User: The target is a cold-shock protein: METGTVKWFSPAEGYGFVEPDNGEDDVFLHHSEVPDEDLEEGDRLEFEVEETEKGLNATNIQPITGQPEW
The starting binder is a nanobody: QLQLVESGGGLVQAGGSLRLSCTASGSVLWMGWFRQGPGKEREFVASIDWARGSTYYADSVKGRFTISRDNAKNTLYLQMNSLKSEDTAVYYCAALVFTPGGRLERHWGKGTRVTVSS

Here is the predicted structure of the unmutated complex.
Amino acid sequence: METGTVKWFSPAEGYGFVEPDNGEDDVFLHHSEVPDEDLEEGDRLEFEVEETEKGLNATNIQPITGQPEW
Amino acid sequence: QLQLVESGGGLVQAGGSLRLSCTASGSVLWMGWFRQGPGKEREFVASIDWARGSTYYADSVKGRFTISRDNAKNTLYLQMNSLKSEDTAVYYCAALVFTPGGRLERHWGKGTRVTVSS
Repeated sequence: METGTVKWFSPAEGYGFVEPDNGEDDVFLHHSEVPDEDLEEGDRLEFEVEETEKGLNATNIQPITGQPEW
Repeated sequence: QLQLVESGGGLVQAGGSLRLSCTASGSVLWMGWFRQGPGKEREFVASIDWARGSTYYADSVKGRFTISRDNAKNTLYLQMNSLKSEDTAVYYCAALVFTPGGRLERHWGKGTRVTVSS
């Protein structure tokens, strides 16, 4: 499980990206994995990372309470 | 380059109140207050999710301090009530933003001094 901050999410396009707290590459967010699809830039998420041929995908996405690391 | 400008610090008697302000020069994701007392490390005081308005507080200030924001003025506030001598510190405004390169980056203000006298 990793944590991160939403960079952007487009409801119209059905996808976005999260920046992991650990400094790894941005992780792809698909609307089918997002619980309520009301994500906004700056939202905090907990997720698992699945590596695919196209890049890193987030799975088991849960919104979390709590602030980012400062 | 994002700039953060604090104001509102000063000398106040114990039990008194003071309100700090911090104006940001651009868009922010999160803002907060930190403080550094004499001989101490800088410590977290309070933060706010700029879009959602969710707030977080250090245990030592819960019930006495209130963080808030005015989105139209791009300004962060800290209302400090029931001040104690241990609240004496330089208070720093902080913000989190994504850089043009896409990394989450922390910015600090220059700080505003609060002195609580007995």
Where do they meet?

Advisor: The nanobody covers target strands around Lys7 and Glu19, an acidic stretch from Asp38 to Asp43, and the tail from Gly66 to Trp70. Numbering runs sequentially along each chain, not by an antibody scheme. All structures and outcomes here are computed, not measured.

User: What do the binder mutations Leu29 to Ile and Arg106 to Val do together?

Advisor: The candidate ranks higher and becomes the running best. In CDR1, Ile29 still touches target Glu41 and also reaches Gly42. In CDR3, Val106 stays against target Trp70 but gives up arginine's hydrogen bond to its backbone. Neither mutation can be credited alone.

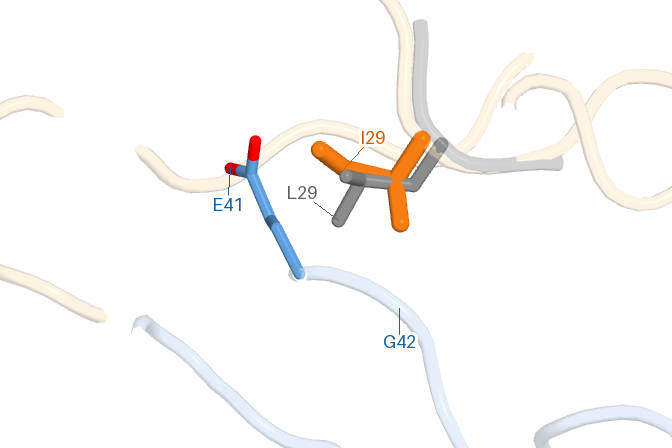
Leu29 to Ile beside Glu41 and Gly42, with the old side chain gray, the new orange and target residues blue. These views use one predicted model apiece and draw its polar contacts as dashes; the description keeps to bonds found in a majority of the models.

User: And Trp30 to Tyr on top of those?

Advisor: The modelled interaction gets much stronger, so this mutation is carried forward. Tyr30 preserves the hydrogen bond to target Gly42's backbone and the contacts with Gln67, Pro68 and Trp70, and now nestles against Gly42 too. The smaller ring may fit better between the acidic stretch and the tail.

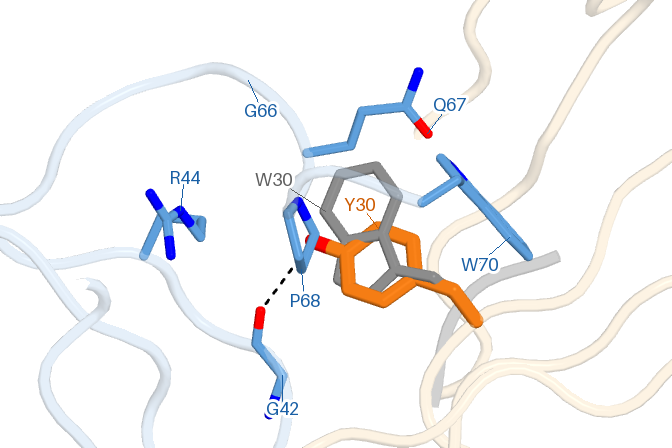
Trp30 to Tyr among target Gly42, Gln67, Pro68 and Trp70.

User: What about Phe98 to Ala, in CDR3?

Advisor: Predicted affinity falls. Phenylalanine lies across target Thr5, Val6, Lys7 and Glu19, whereas alanine meets Asp21 in a shifted pose, and binder Tyr30 loses its hold on Gly42. The ring probably helps set the nanobody's position.

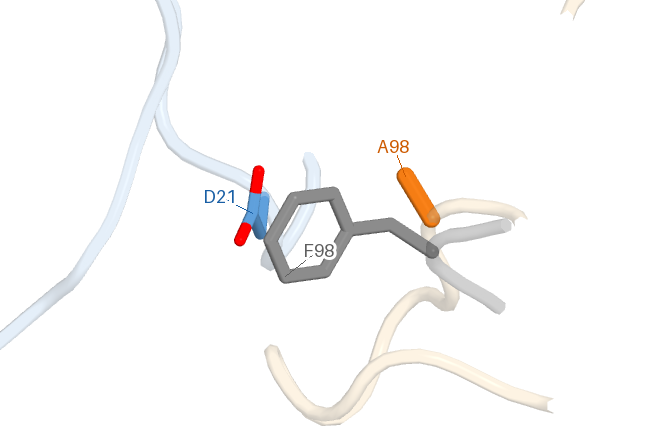
Phe98 to Ala near target Asp21, with the old binder overlaid on the new pose.

User: Tyr56 to His, just past CDR2?

Advisor: This ranks far lower, with no reliable placement on the target. Tyrosine rests against target Gly66 and Gln67 and hydrogen-bonds to Gly66's backbone, which the shorter histidine may not reach.

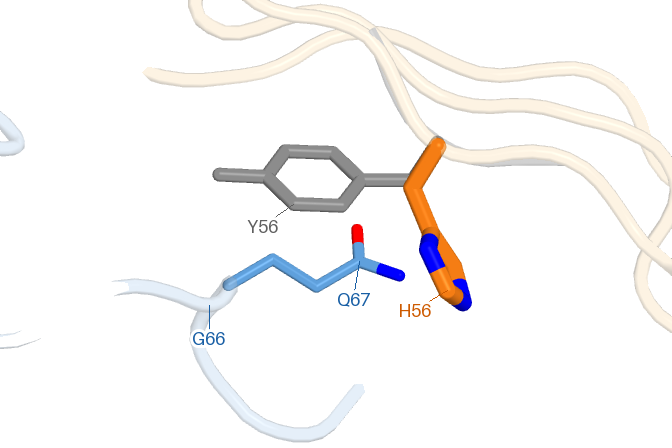
Tyr56 to His, overlaid on the earlier pose, near target Gly66 and Gln67.

User: How does Tyr30 to Asn fare with Ala94 to Ile?

Advisor: It is a much poorer predicted binder, and its pose is uncertain. Both original residues touch target Trp70. Removing the ring or crowding that tryptophan with isoleucine could be responsible.

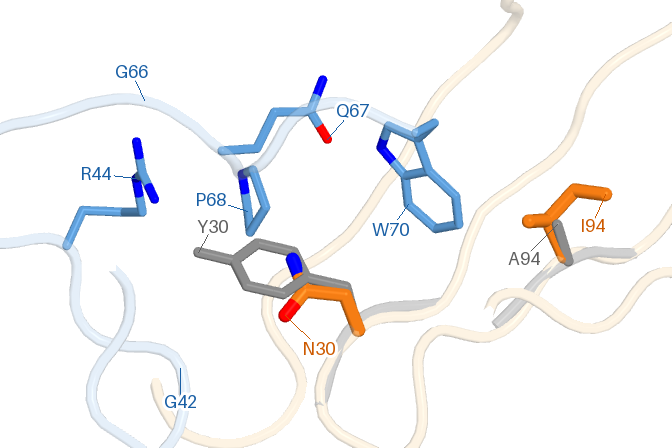
Tyr30 to Asn and Ala94 to Ile, overlaid on the earlier pose, near target Gly42 and Trp70.

User: Ala95 to Phe, at the base of CDR3?

Advisor: This is expected to hurt badly. Alanine only grazes target Trp70, and the variant finds no convincing fit. There may be no room for a ring without displacing the loop.

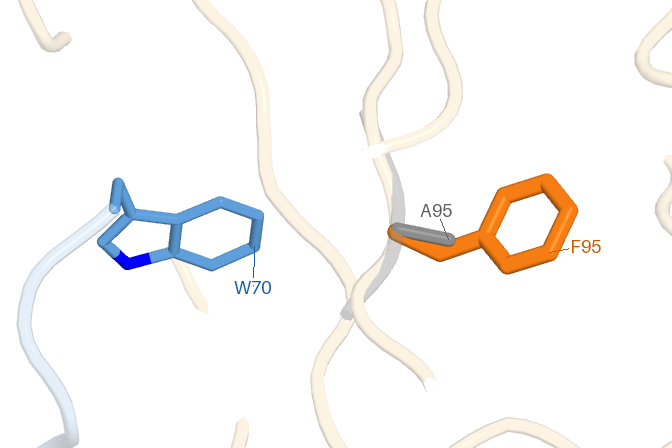
Ala95 to Phe, overlaid on the earlier pose, near target Trp70.

User: What happens with Phe98 to Pro?

Advisor: The modelled interaction gets weaker. Like alanine, proline trades the strand contacts for target Asp21 as the pose moves, and binder Tyr30 loses its hydrogen bond. The resemblance suggests that the missing ring is the cause.

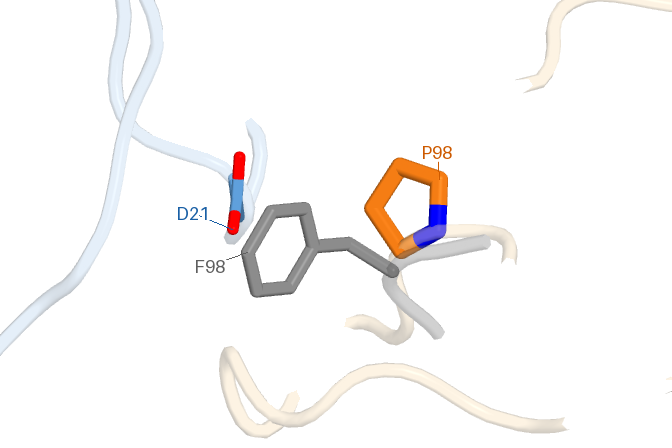
Phe98 to Pro near target Asp21, with the old binder overlaid on the new pose.

User: Phe98 to His together with Arg103 to Asn?

Advisor: The pair ranks far lower and yields no dependable pose. Binder Arg103 only brushes target Glu19 and Gly23 in the running best, so the more polar ring at 98 is the likelier cause, though this candidate cannot separate them.

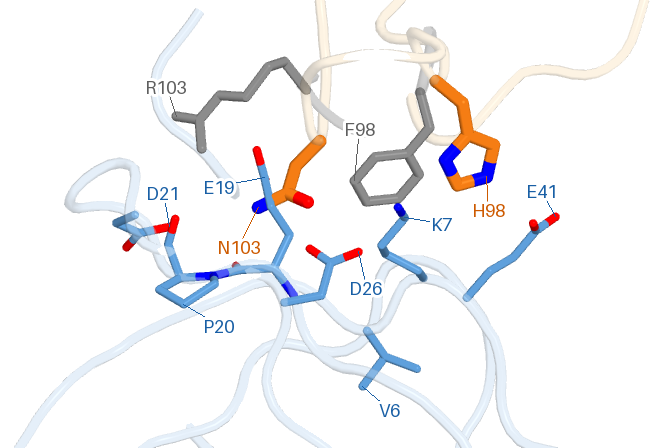
Phe98 to His and Arg103 to Asn, overlaid on the earlier pose, near target Lys7 and Glu19.

User: Gly102 to Tyr, also in CDR3?

Advisor: Predicted affinity falls sharply. Glycine skims target Lys7, Glu19 and Asp26, while the variant cannot be placed with confidence. A bulky ring might crowd this edge.

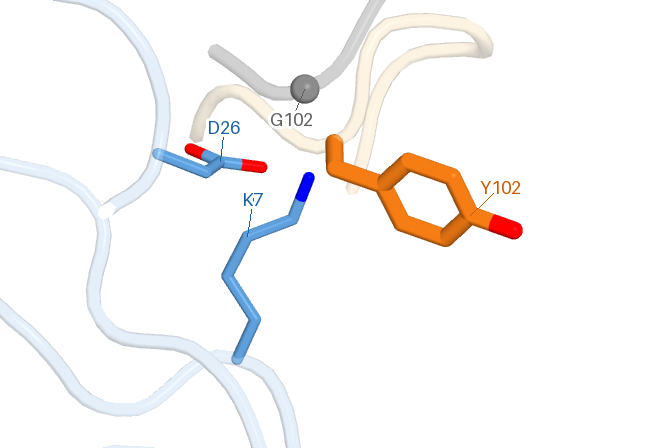
Gly102 to Tyr, overlaid on the earlier pose, near target Lys7 and Asp26.

User: And Gly102 to Asn?

Advisor: The ranking is essentially unchanged, so glycine stays. Asparagine hardly meets target Lys7. Binder Arg103 gains contacts, including a hydrogen bond to target Pro20's backbone, while binder Ala51 leaves target Glu40. The position apparently tolerates a modest side chain.

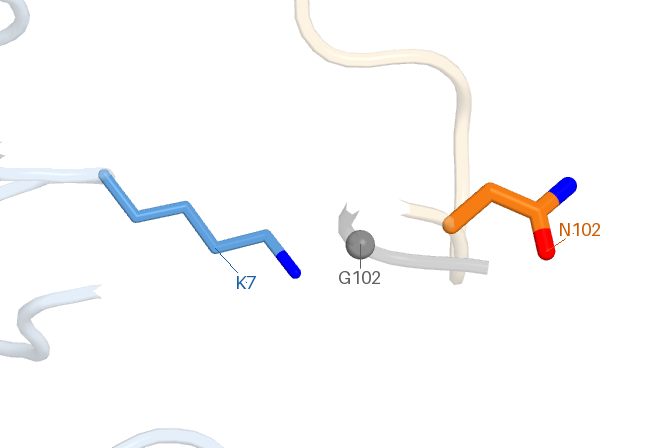
Gly102 to Asn beside target Lys7.

User: What does Phe98 to Leu do?

Advisor: It makes a far poorer predicted binder, without a settled pose. Leucine is hydrophobic too, but its branched shape probably cannot cover the target strands as a flat ring does.

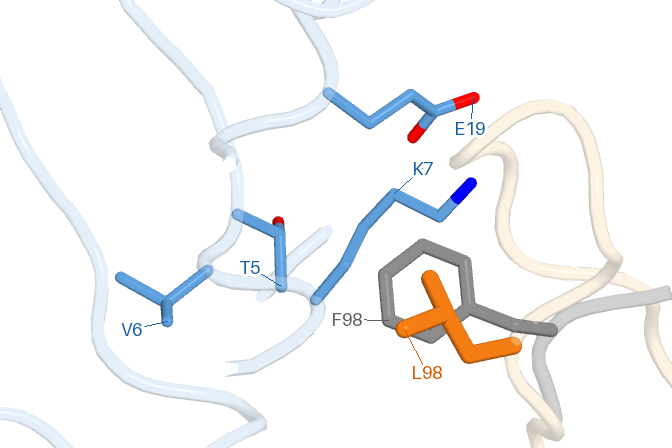
Phe98 to Leu, overlaid on the earlier pose, near target Thr5, Val6, Lys7 and Glu19.

User: Phe98 to Leu plus Arg103 to Glu?

Advisor: This also ranks far below the running best, with its placement unresolved. Glutamate near target Glu19 could be repelled, but Leu98 alone already produces a large drop.

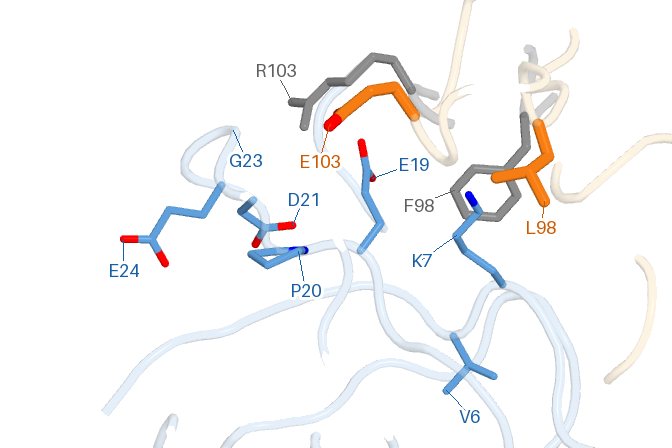
Phe98 to Leu and Arg103 to Glu, overlaid on the earlier pose, near target Lys7, Glu19 and Gly23.

User: How about Phe98 to Tyr?

Advisor: The modelled interaction gets much weaker, and no trustworthy pose emerges. Tyrosine adds only a hydroxyl, which may lack space or a hydrogen-bond partner where phenylalanine meets the target strands.

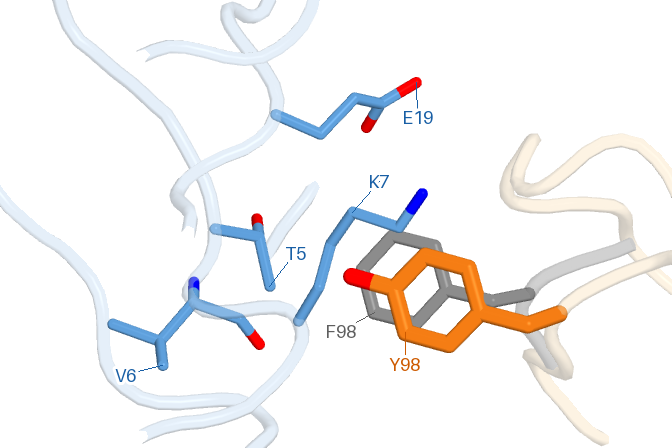
Phe98 to Tyr, overlaid on the earlier pose, near target Thr5, Val6, Lys7 and Glu19.

User: Arg52 to Lys, in CDR2?

Advisor: Predicted affinity falls steeply. Arginine forms salt bridges with target Asp38, Glu40 and Asp43 and hydrogen-bonds to Asp38's backbone. Lysine retains only the Asp43 bridge and packing against Glu40. Charge alone seems insufficient, since arginine's broad guanidinium group can engage more partners at once.

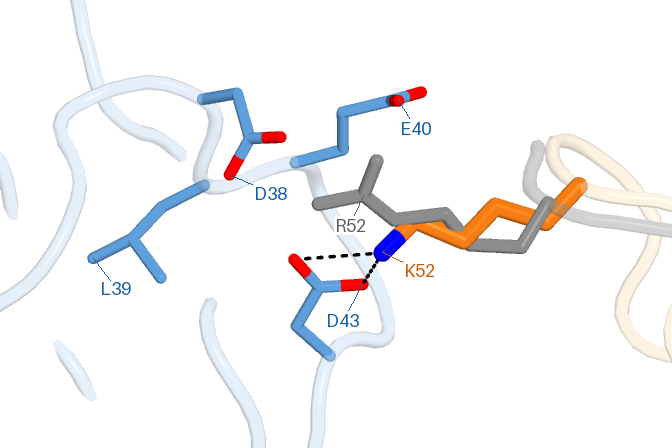
Arg52 to Lys among target Asp38, Glu40 and Asp43.

User: Asp49 to Gln, in the same loop?

Advisor: This is expected to help, and it joins the running best. Aspartate puts a negative charge close to target Asp43. Neutral glutamine instead hydrogen-bonds to Asp43 and Glu41's backbone and lies against Gly42. Replacing repulsion with hydrogen bonds plausibly outweighs the salt bridge that binder Arg52 loses with target Glu40.

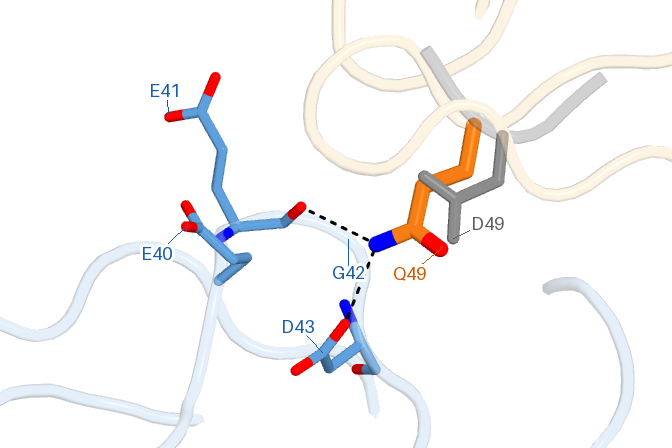
Asp49 to Gln beside target Glu41, Gly42 and Asp43.

User: And Arg103 to Asn by itself?

Advisor: Predicted affinity holds about level, and arginine stays. In the running best it makes a salt bridge with target Glu19, touches Gly23 and hydrogen-bonds to Pro20's backbone, while asparagine scarcely reaches Glu19. Those contacts therefore seem dispensable, which points to His98 as the problem in the earlier pair.

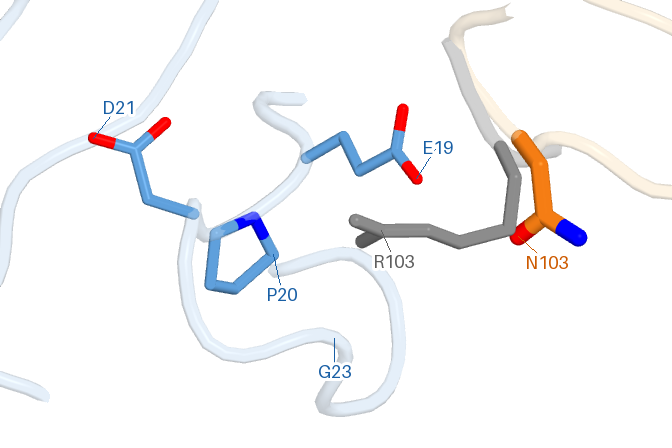
Arg103 to Asn near target Glu19, Pro20 and Gly23.

User: Which candidate is best overall?

Advisor: The one carrying Ile29, Tyr30, Gln49 and Val106, which ranks far above the start and has a confidently predicted interface. Its sequence is: QLQLVESGGGLVQAGGSLRLSCTASGSVIYMGWFRQGPGKEREFVASIQWARGSTYYADSVKGRFTISRDNAKNTLYLQMNSLKSEDTAVYYCAALVFTPGGRLEVHWGKGTRVTVSS

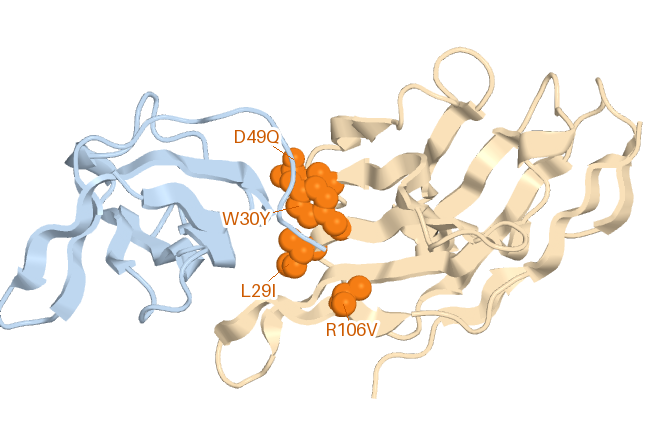
The final complex, with the target pale blue, the binder pale orange and side chains that differ from the start as orange spheres.

User: What does this target want from a binder?

Advisor: The predictions favor closely fitted aromatic residues on the binder: Phe98 across the target strands, Tyr30 between target Gly42 and the tail, and Tyr56 at target Gly66. Against the acidic stretch, they favor arginine at binder position 52 and a neutral hydrogen-bonding glutamine at 49. Ile29 and Val106 are supported only as a pair, and positions 102 and 103 each tolerate asparagine.

They argue against a negative charge at 49, bulky rings at 95 or 102, and every replacement tried for Phe98. Even conservative swaps, such as tyrosine at 98 or lysine at 52, carry a large predicted cost.